# Substitutions in a nanobody against a putative Caldilinea transposase

Target, a putative transposase from Caldilinea (possibly one domain of it): MAQPPAHPTARMTRMEVLHPHYASLDIHKKTVVACALTTEPNGRLRRQIRTFGTMTAELLALGDRLQTLGVRTVVMESTSEFWKPVYDLLEGRFELLVVNA

Starting nanobody binder, numbered sequentially along the chain: DVQLVESGGGLVQAGGSLGLSCAASGTISRMGIMGWYRQAPGKQREMVATSLIASLTHYADSAKGRFTISRDNAKNTVYLQMNSLKPEDTAVYYCNYFAPFQRDDNNNYWGQGTQVTVSS

Co-folded model of the target and the binder:
């Protein structure tokens, strides 16, 4: 049931969302593994995996990386308590989905 | 290790419908990506539809509006409902499972494929 917060997009064109990009995060105490899933204009699926530390500077770099890749939606699990600091740092930059374990 | 078994392929008339299913055996991550790809003779394999979670799906332009991917995590199964089929949809359809957080080198799994043939 986790969904990103609703936000107004009435002026957003369909062309700008033709190639939605997602990332999923595997969050542990000391690491976050991010898998970005993007679609090239030719329809080819591109998968990019990168590991980050959990200190604030590393989590900000995670956000910057995902933004550079054009990621709009970020998915994480609520299996532990480690997801919440990541959620708090990324909130407002992405549409965040938290899925139950 | 994961094994993928597709079913539901066959011969169908243009304008018809066909449902594919893919059951995964073994341990499947709820955060893994399941999808359908297809390959026509002499063509490169192409993505048809993917599902990261049940609510995050993506479709190739050729499939939008006609095909629907769905996922049942409890059954480790992904489905592809294909409607309004055209001869251009004729291909071998492959199920794919990608486990991005599996630590070994083999995190990308393919089924053996199921033939879909659409006649005019």
């Amino acid at each position: 049931m986790a969904q990103p917060p609703a936000h107004p997009t009435a002026r957003m064109t369909r062309m700008e969302v033709l190639h939605p990009h997602y990332a999923s995060l595997d969050i542990h105490k000391k690491t976050v593994v991010a898998c970005a899933l993007t679609t090239e204009p030719n329809g080819r699926l591109r998968r990019q995996i990168r590991t980050f530390g959990t200190m604030t500077a590393e989590l900000l770099a995670l956000g910057d990386r995902l933004q550079t890749l054009g990621v709009r939606t970020v998915v994480m699990e609520s299996t532990s308590e480690f997801w919440k600091p990541v959620y708090d740092l990324l909130e407002g930059r992405f549409e965040l989905l938290v899925v139950n374990a | 290790d994961v094994q993928l078994v597709e079913s539901g392929g066959g011969l169908v008339q243009a304008g018809g419908s066909l449902g594919l299913s893919c059951a995964a055996s073994g341990t499947i991550s709820r955060m893994g990506i399941m999808g359908w790809y297809r390959q026509a003779p002499g063509k490169q394999r192409e993505m048809v539809a993917t599902s990261l979670i049940a609510s995050l799906t993506h479709y190739a332009d050729s499939a939008k509006g006609r095909f629907t991917i769905s996922r049942d995590n409890a059954k480790n199964t992904v489905y592809l409902q294909m409607n309004s089929l055209k001869p251009e949809d004729t291909a071998v359809y492959y199920c794919n499972y990608f486990a991005p957080f599996q630590r070994d080198d083999n995190n990308n799994y393919w089924g053996q494929g199921t033939q879909v043939t659409v006649s005019s």

All structures and binding effects described here, however plausible, were computed and not measured.

## Trial 1: H58->N

Binder H58, in CDR2, lay against target P20 and T39 and hydrogen-bonded to T39. According to the prediction, H58->N bound far better than the starting design, and it became the current lead.

N58 only grazed target L18, but the binder moved. Its F98 reached target L37 and L45, and its P100 backbone bonded to target R47, while binder N96 released R47. Removing the ring probably let CDR3 settle more favorably.

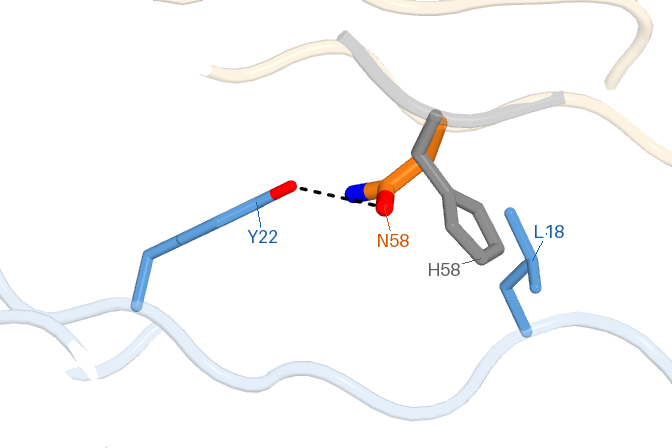
H58->N near target L18 and Y22, with the old binder overlaid on the new pose, the old side chain gray, the new one orange and target residues blue. These views use one predicted model apiece and draw its polar contacts as dashes; a bond that most other predictions lack is treated as absent in the text.

## Trial 2: L56->Y

Binder L56, in CDR2, rested on target Y22, T73 and L97. Introducing L56->Y into the current lead greatly weakened predicted binding.

Y56 hydrogen-bonded to target T73 and exchanged Y22 for H19. The binder shifted, breaking the salt bridge between its D105 and target R47. The tyrosine may have been too bulky for this patch.

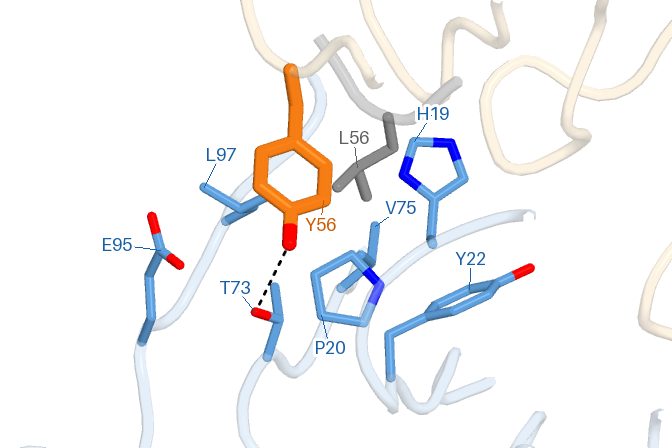
L56->Y among target H19, Y22, T73 and L97.

## Trial 3: F98->Y

Binder F98, in CDR3, contacted target L37, L45 and R47. For F98->Y, computed binding deteriorated sharply relative to the current lead.

Y98 kept the leucines but left R47, and the repositioned binder lost its D105 salt bridge. The added hydroxyl probably suited this greasy site poorly.

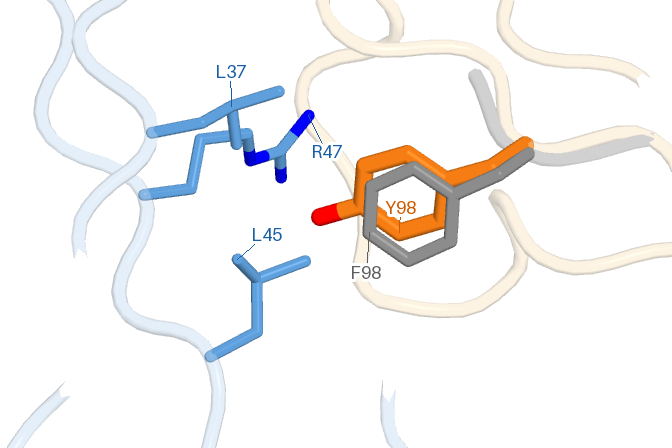
F98->Y beside target L37, L45 and R47, with the old binder overlaid on the new pose.

## Trial 4: M31->Y

Binder M31, in CDR1, nestled against target S24, V75, M76 and E77. With M31->Y, expected affinity fell far below the current lead's.

The variant could not be placed reliably. A rigid ring may not fit where flexible methionine did.

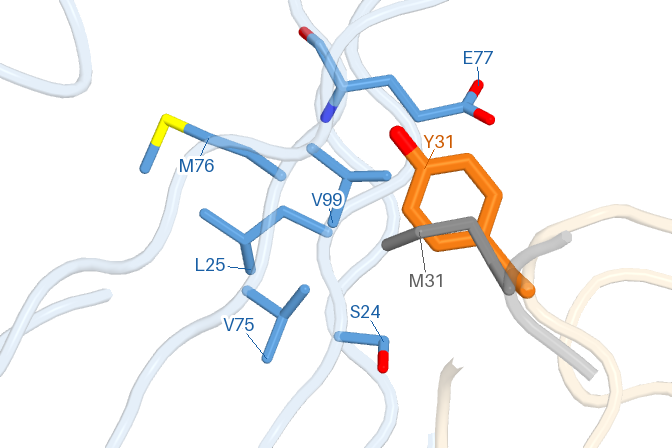
M31->Y near target S24, V75, M76 and E77, with the variant overlaid on the earlier pose.

## Trial 5: Y59->S

Binder Y59, in CDR2, had no consistent target contact. The prediction had Y59->S binding far worse than the current lead.

S59 brushed target H19, and the binder moved, pulling its F98 off target L37 and L45 and its L56 off target L97. The tyrosine may have supported the binder's own structure.

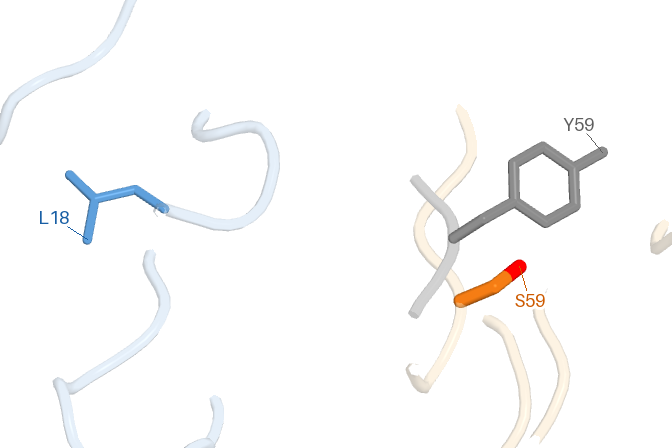
Y59->S near target L18.

## Trial 6: N58->F

Binder N58 only skimmed target L18. When N58->F entered the current lead, modelled binding was much weakened.

F58 leaned on target P20, as histidine had. Binder F98 left target L37 and L45, and the binder's P100 backbone released target R47. This reversal of the first trial's gains suggested that a ring here held the binder in a poorer position.

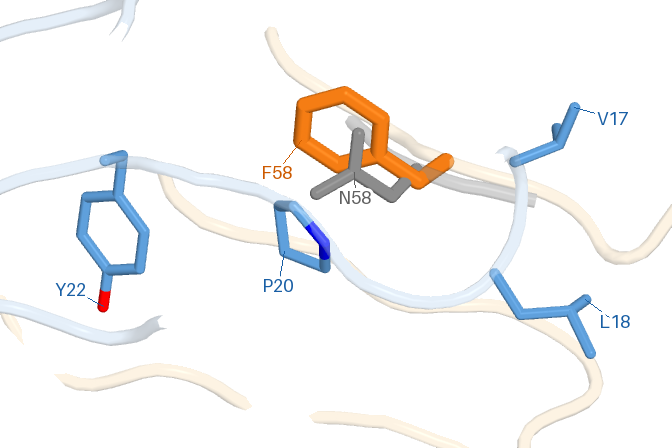
N58->F beside target V17, L18, P20 and Y22.

## Trial 7: A99->V

Binder A99, in CDR3, had marginal contact with target R47. Relative to the current lead, A99->V brought a steep decline in predicted binding.

V99 added no contact, and R47 lost its bonds to binder D105 and the D104 backbone. The larger side chain probably disturbed the loop's shape.

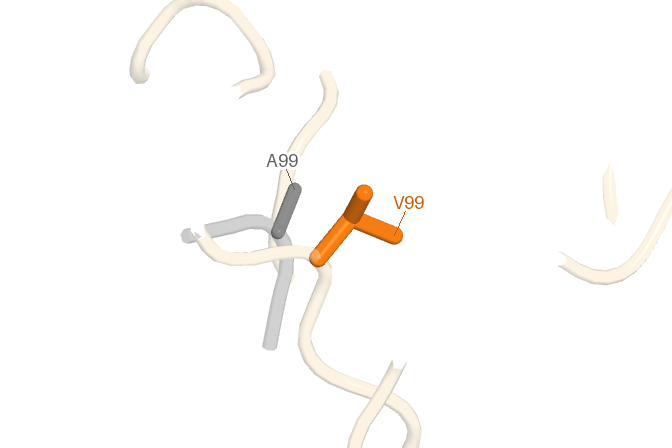
A99->V, with no target residue close enough to draw.

## Trial 8: T50->G

Binder T50, in CDR2, made no lasting contact with the target. Carrying T50->G, the binder was expected to have far lower affinity than the current lead.

The G50 backbone hydrogen-bonded to target Y22, but in a different binding arrangement. Glycine may have loosened the strand supporting CDR2.

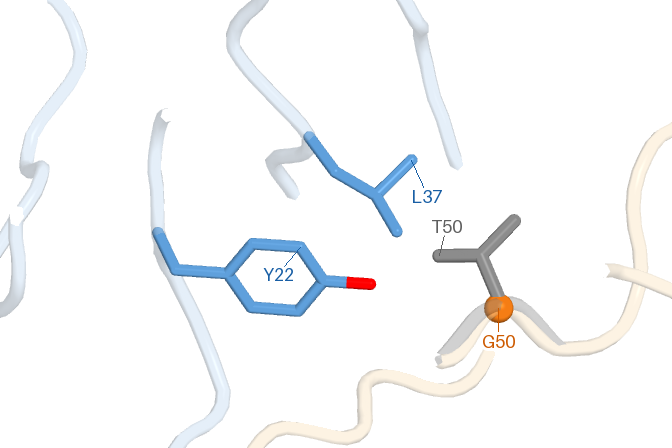
T50->G near target Y22 and L37, with the old binder overlaid on the new pose.

## Trial 9: N108->L

Binder N108, in CDR3, lightly touched target L45. According to the prediction, N108->L bound much less well than the current lead.

L108 grazed target T9 instead. As the binder shifted, its I33, L56 and F98 left target L37, Y22 and L45, respectively. The contacts did not reveal what drove the movement.

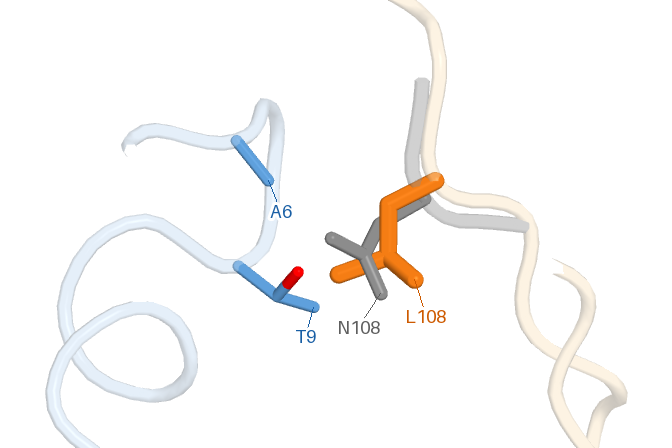
N108->L near target A6 and T9, with the old binder overlaid on the new pose.

## Trial 10: I33->L

Binder I33, in CDR1, sat against target L37 and L45. Putting I33->L into the current lead weakened computed binding.

L33 kept only L37. Binder D104 and D105 released target R47, although binder A99 and N107 engaged it. Since the two side chains are isomers, isoleucine's branching pattern probably mattered.

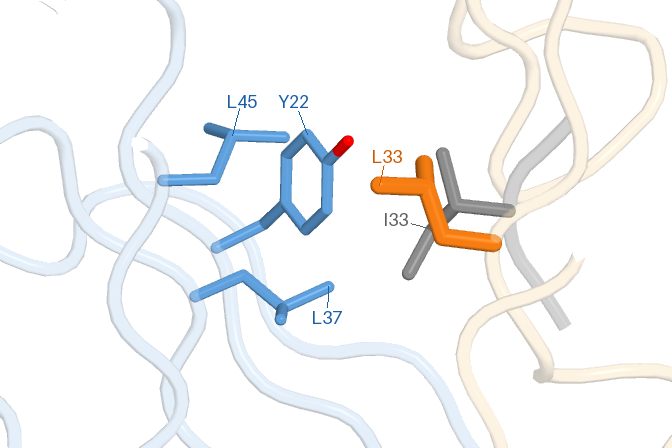
I33->L beside target Y22, L37 and L45.

## Trial 11: A99->Q

Binder A99 lay at the fringe of target R47. For A99->Q, predicted binding deteriorated greatly against the current lead.

Q99 stayed peripheral, and the binder's D105 salt bridge disappeared again. Polar and nonpolar replacements had behaved alike, pointing to size as the likely problem.

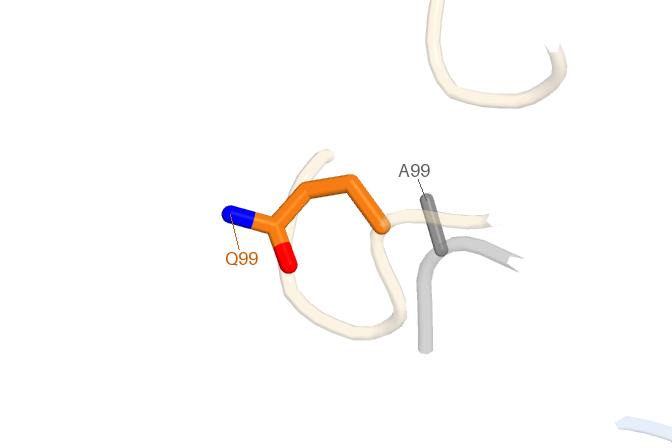
A99->Q, with no target residue near enough to show.

## Trial 12: F98->I

Binder F98 covered target L37, L45 and R47. With F98->I, expected affinity dropped well below the current lead's.

I98 hardly reached those residues. Binder R30 gained a salt bridge with target E77, but binder D105 lost its own with R47. Hydrophobicity apparently was not enough without the ring's reach.

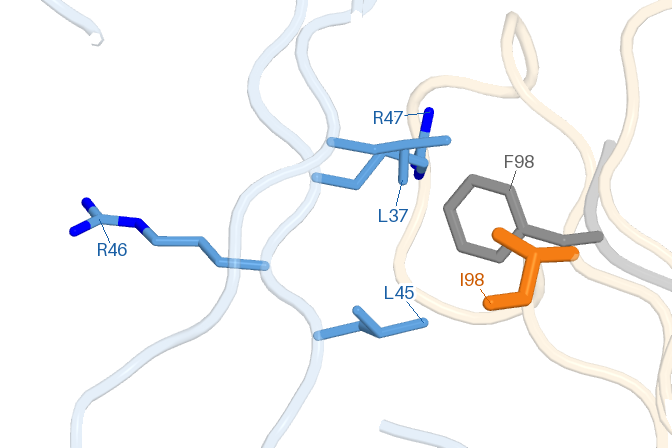
I98 from the F98->I substitution beside target L37, L45, R46 and R47.

## Trial 13: F101->Y

Binder F101, in CDR3, fitted against target S24, L25, D26, V33 and C35. The prediction ranked F101->Y far below the current lead in binding.

No dependable complex emerged. The site may have offered neither room nor a partner for the hydroxyl.

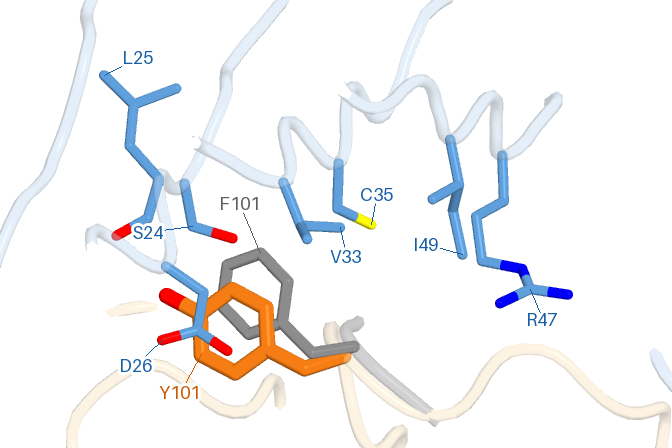
F101->Y among target S24, L25, D26, V33 and C35.

## Trial 14: N107->S

Binder N107, in CDR3, just reached target R47. Once N107->S was introduced into the current lead, modelled binding was far weaker.

S107 also brushed R47, which gained a bond to the binder's A99 backbone but lost binder D105. Asparagine may have helped organize the loop.

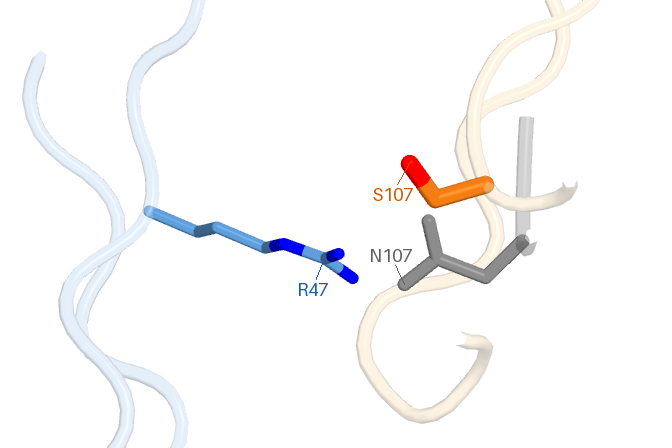
N107->S near target R47.

## Trial 15: Y59->E

Binder Y59 had no stable partner on the target. Compared with the current lead, Y59->E showed a large decline in computed binding.

E59 skimmed target H19. In the displaced binder, F98 left target L45, and the P100 and Q102 backbones released target R47. As with serine, losing tyrosine seemed to act indirectly.

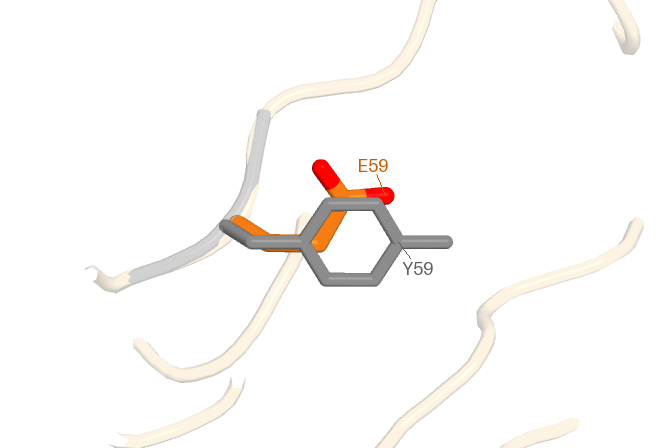
Y59->E, with the old binder overlaid on the new pose and no target residue close enough to draw.

## Trial 16: F101->L

Binder F101 occupied the site formed by target S24, L25, D26, V33 and C35. With F101->L, affinity was expected to fall far short of the current lead's.

The placement was again too uncertain to interpret. Together with the tyrosine result, this suggested a need for a flat, wholly nonpolar ring.

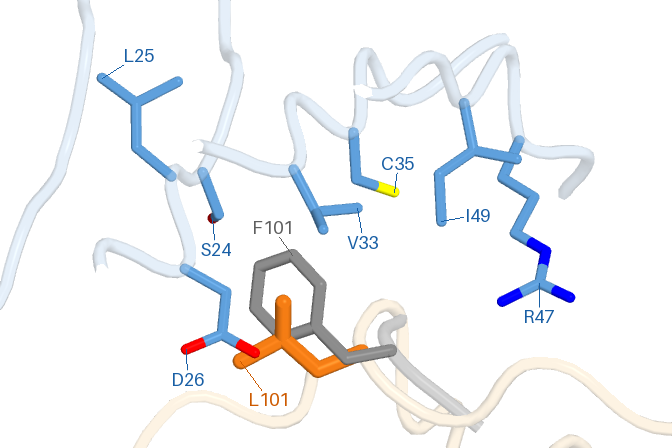
F101->L near target S24, L25, D26, V33 and C35, with the variant overlaid on the earlier pose.

## Trial 17: Y59->R

Binder Y59 did not steadily engage the target. According to the prediction, Y59->R bound far more weakly than the current lead.

R59 lay against target L18, but the binder moved, losing the same F98 and L56 contacts as with serine. Small, acidic and basic replacements had all displaced it, consistent with a structural role for tyrosine.

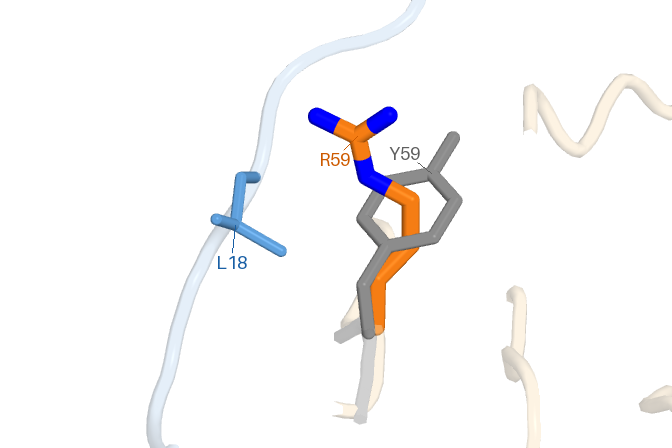
Y59->R near target L18, with the old binder overlaid on the new pose.

## Trial 18: F98->K

Binder F98 spanned target L37, L45 and R47. Introducing F98->K into the current lead severely weakened predicted binding.

The variant had no trustworthy position on the target. Lysine would probably have put a positive charge beside the target's leucines and positive R47, while removing the ring.

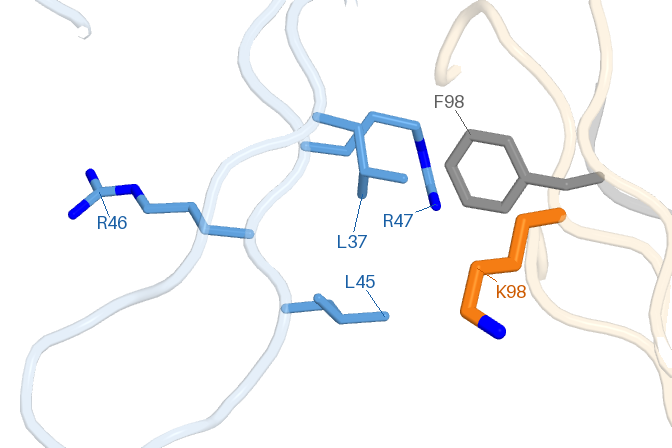
F98->K beside target L37, L45, R46 and R47.

## Trial 19: R30->Q

Binder R30, in CDR1, only grazed target E77, V99 and N100. For R30->Q, predicted binding improved over the current lead, and the substitution was kept.

Q30 hydrogen-bonded to target E77 and the N100 backbone. Its shorter amide, both donor and acceptor, probably matched these partners better than the long arginine.

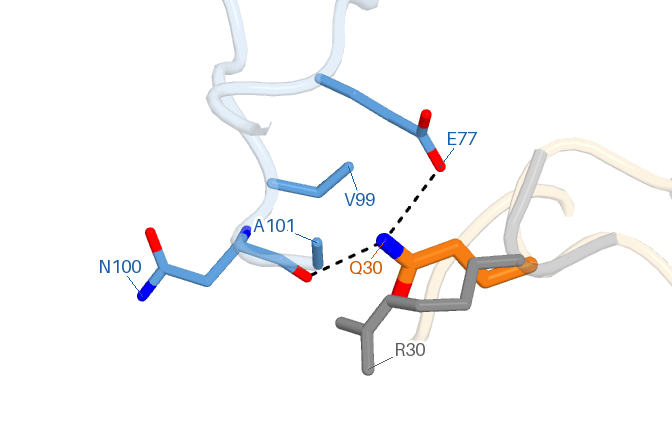
R30->Q beside target E77, V99, N100 and A101.

## The final design

The best design overall carried R30->Q/H58->N. It had a confidently modelled interface and was predicted to bind far better than the starting design.

Final sequence: DVQLVESGGGLVQAGGSLGLSCAASGTISQMGIMGWYRQAPGKQREMVATSLIASLTNYADSAKGRFTISRDNAKNTVYLQMNSLKPEDTAVYYCNYFAPFQRDDNNNYWGQGTQVTVSS

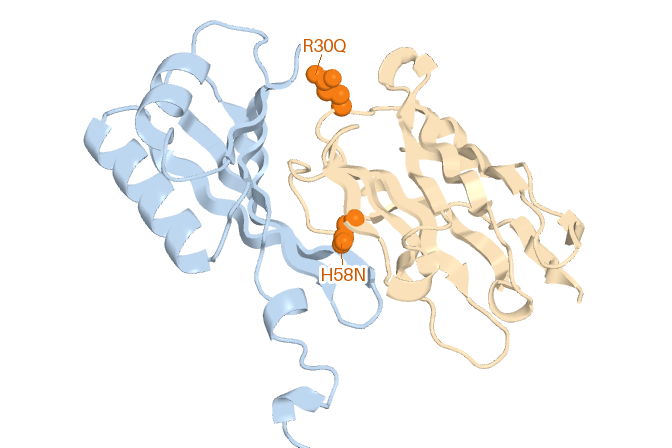
The final complex, with the target pale blue, the binder pale orange and the side chains changed by R30->Q/H58->N as orange spheres.

## What this target wants from a binder

The predictions favored nonpolar side chains closely fitted to the target's strands. Binder F101 covered target S24 to D26, V33 and C35, while binder F98 and I33 shared target L37 and L45. Both phenylalanines were preferred over tyrosine and the non-aromatic replacements tried. Binder M31, against target S24 and V75 to E77, and binder L56, against target Y22, T73 and L97, also outperformed tyrosine.

Target R47 was the polar center, engaging the binder's D105 side chain and its P100, Q102 and D104 backbones. Many weaker variants lost that salt bridge. At the interface edge, the predictions favored amides: binder Q30 to bond with target E77 and N100, and binder N58 in place of a ring.

They disfavored enlarging binder A99 or replacing binder T50, Y59, N107 or N108 with the residues tried. These positions made little direct contact, but probably helped hold the main contacts in place.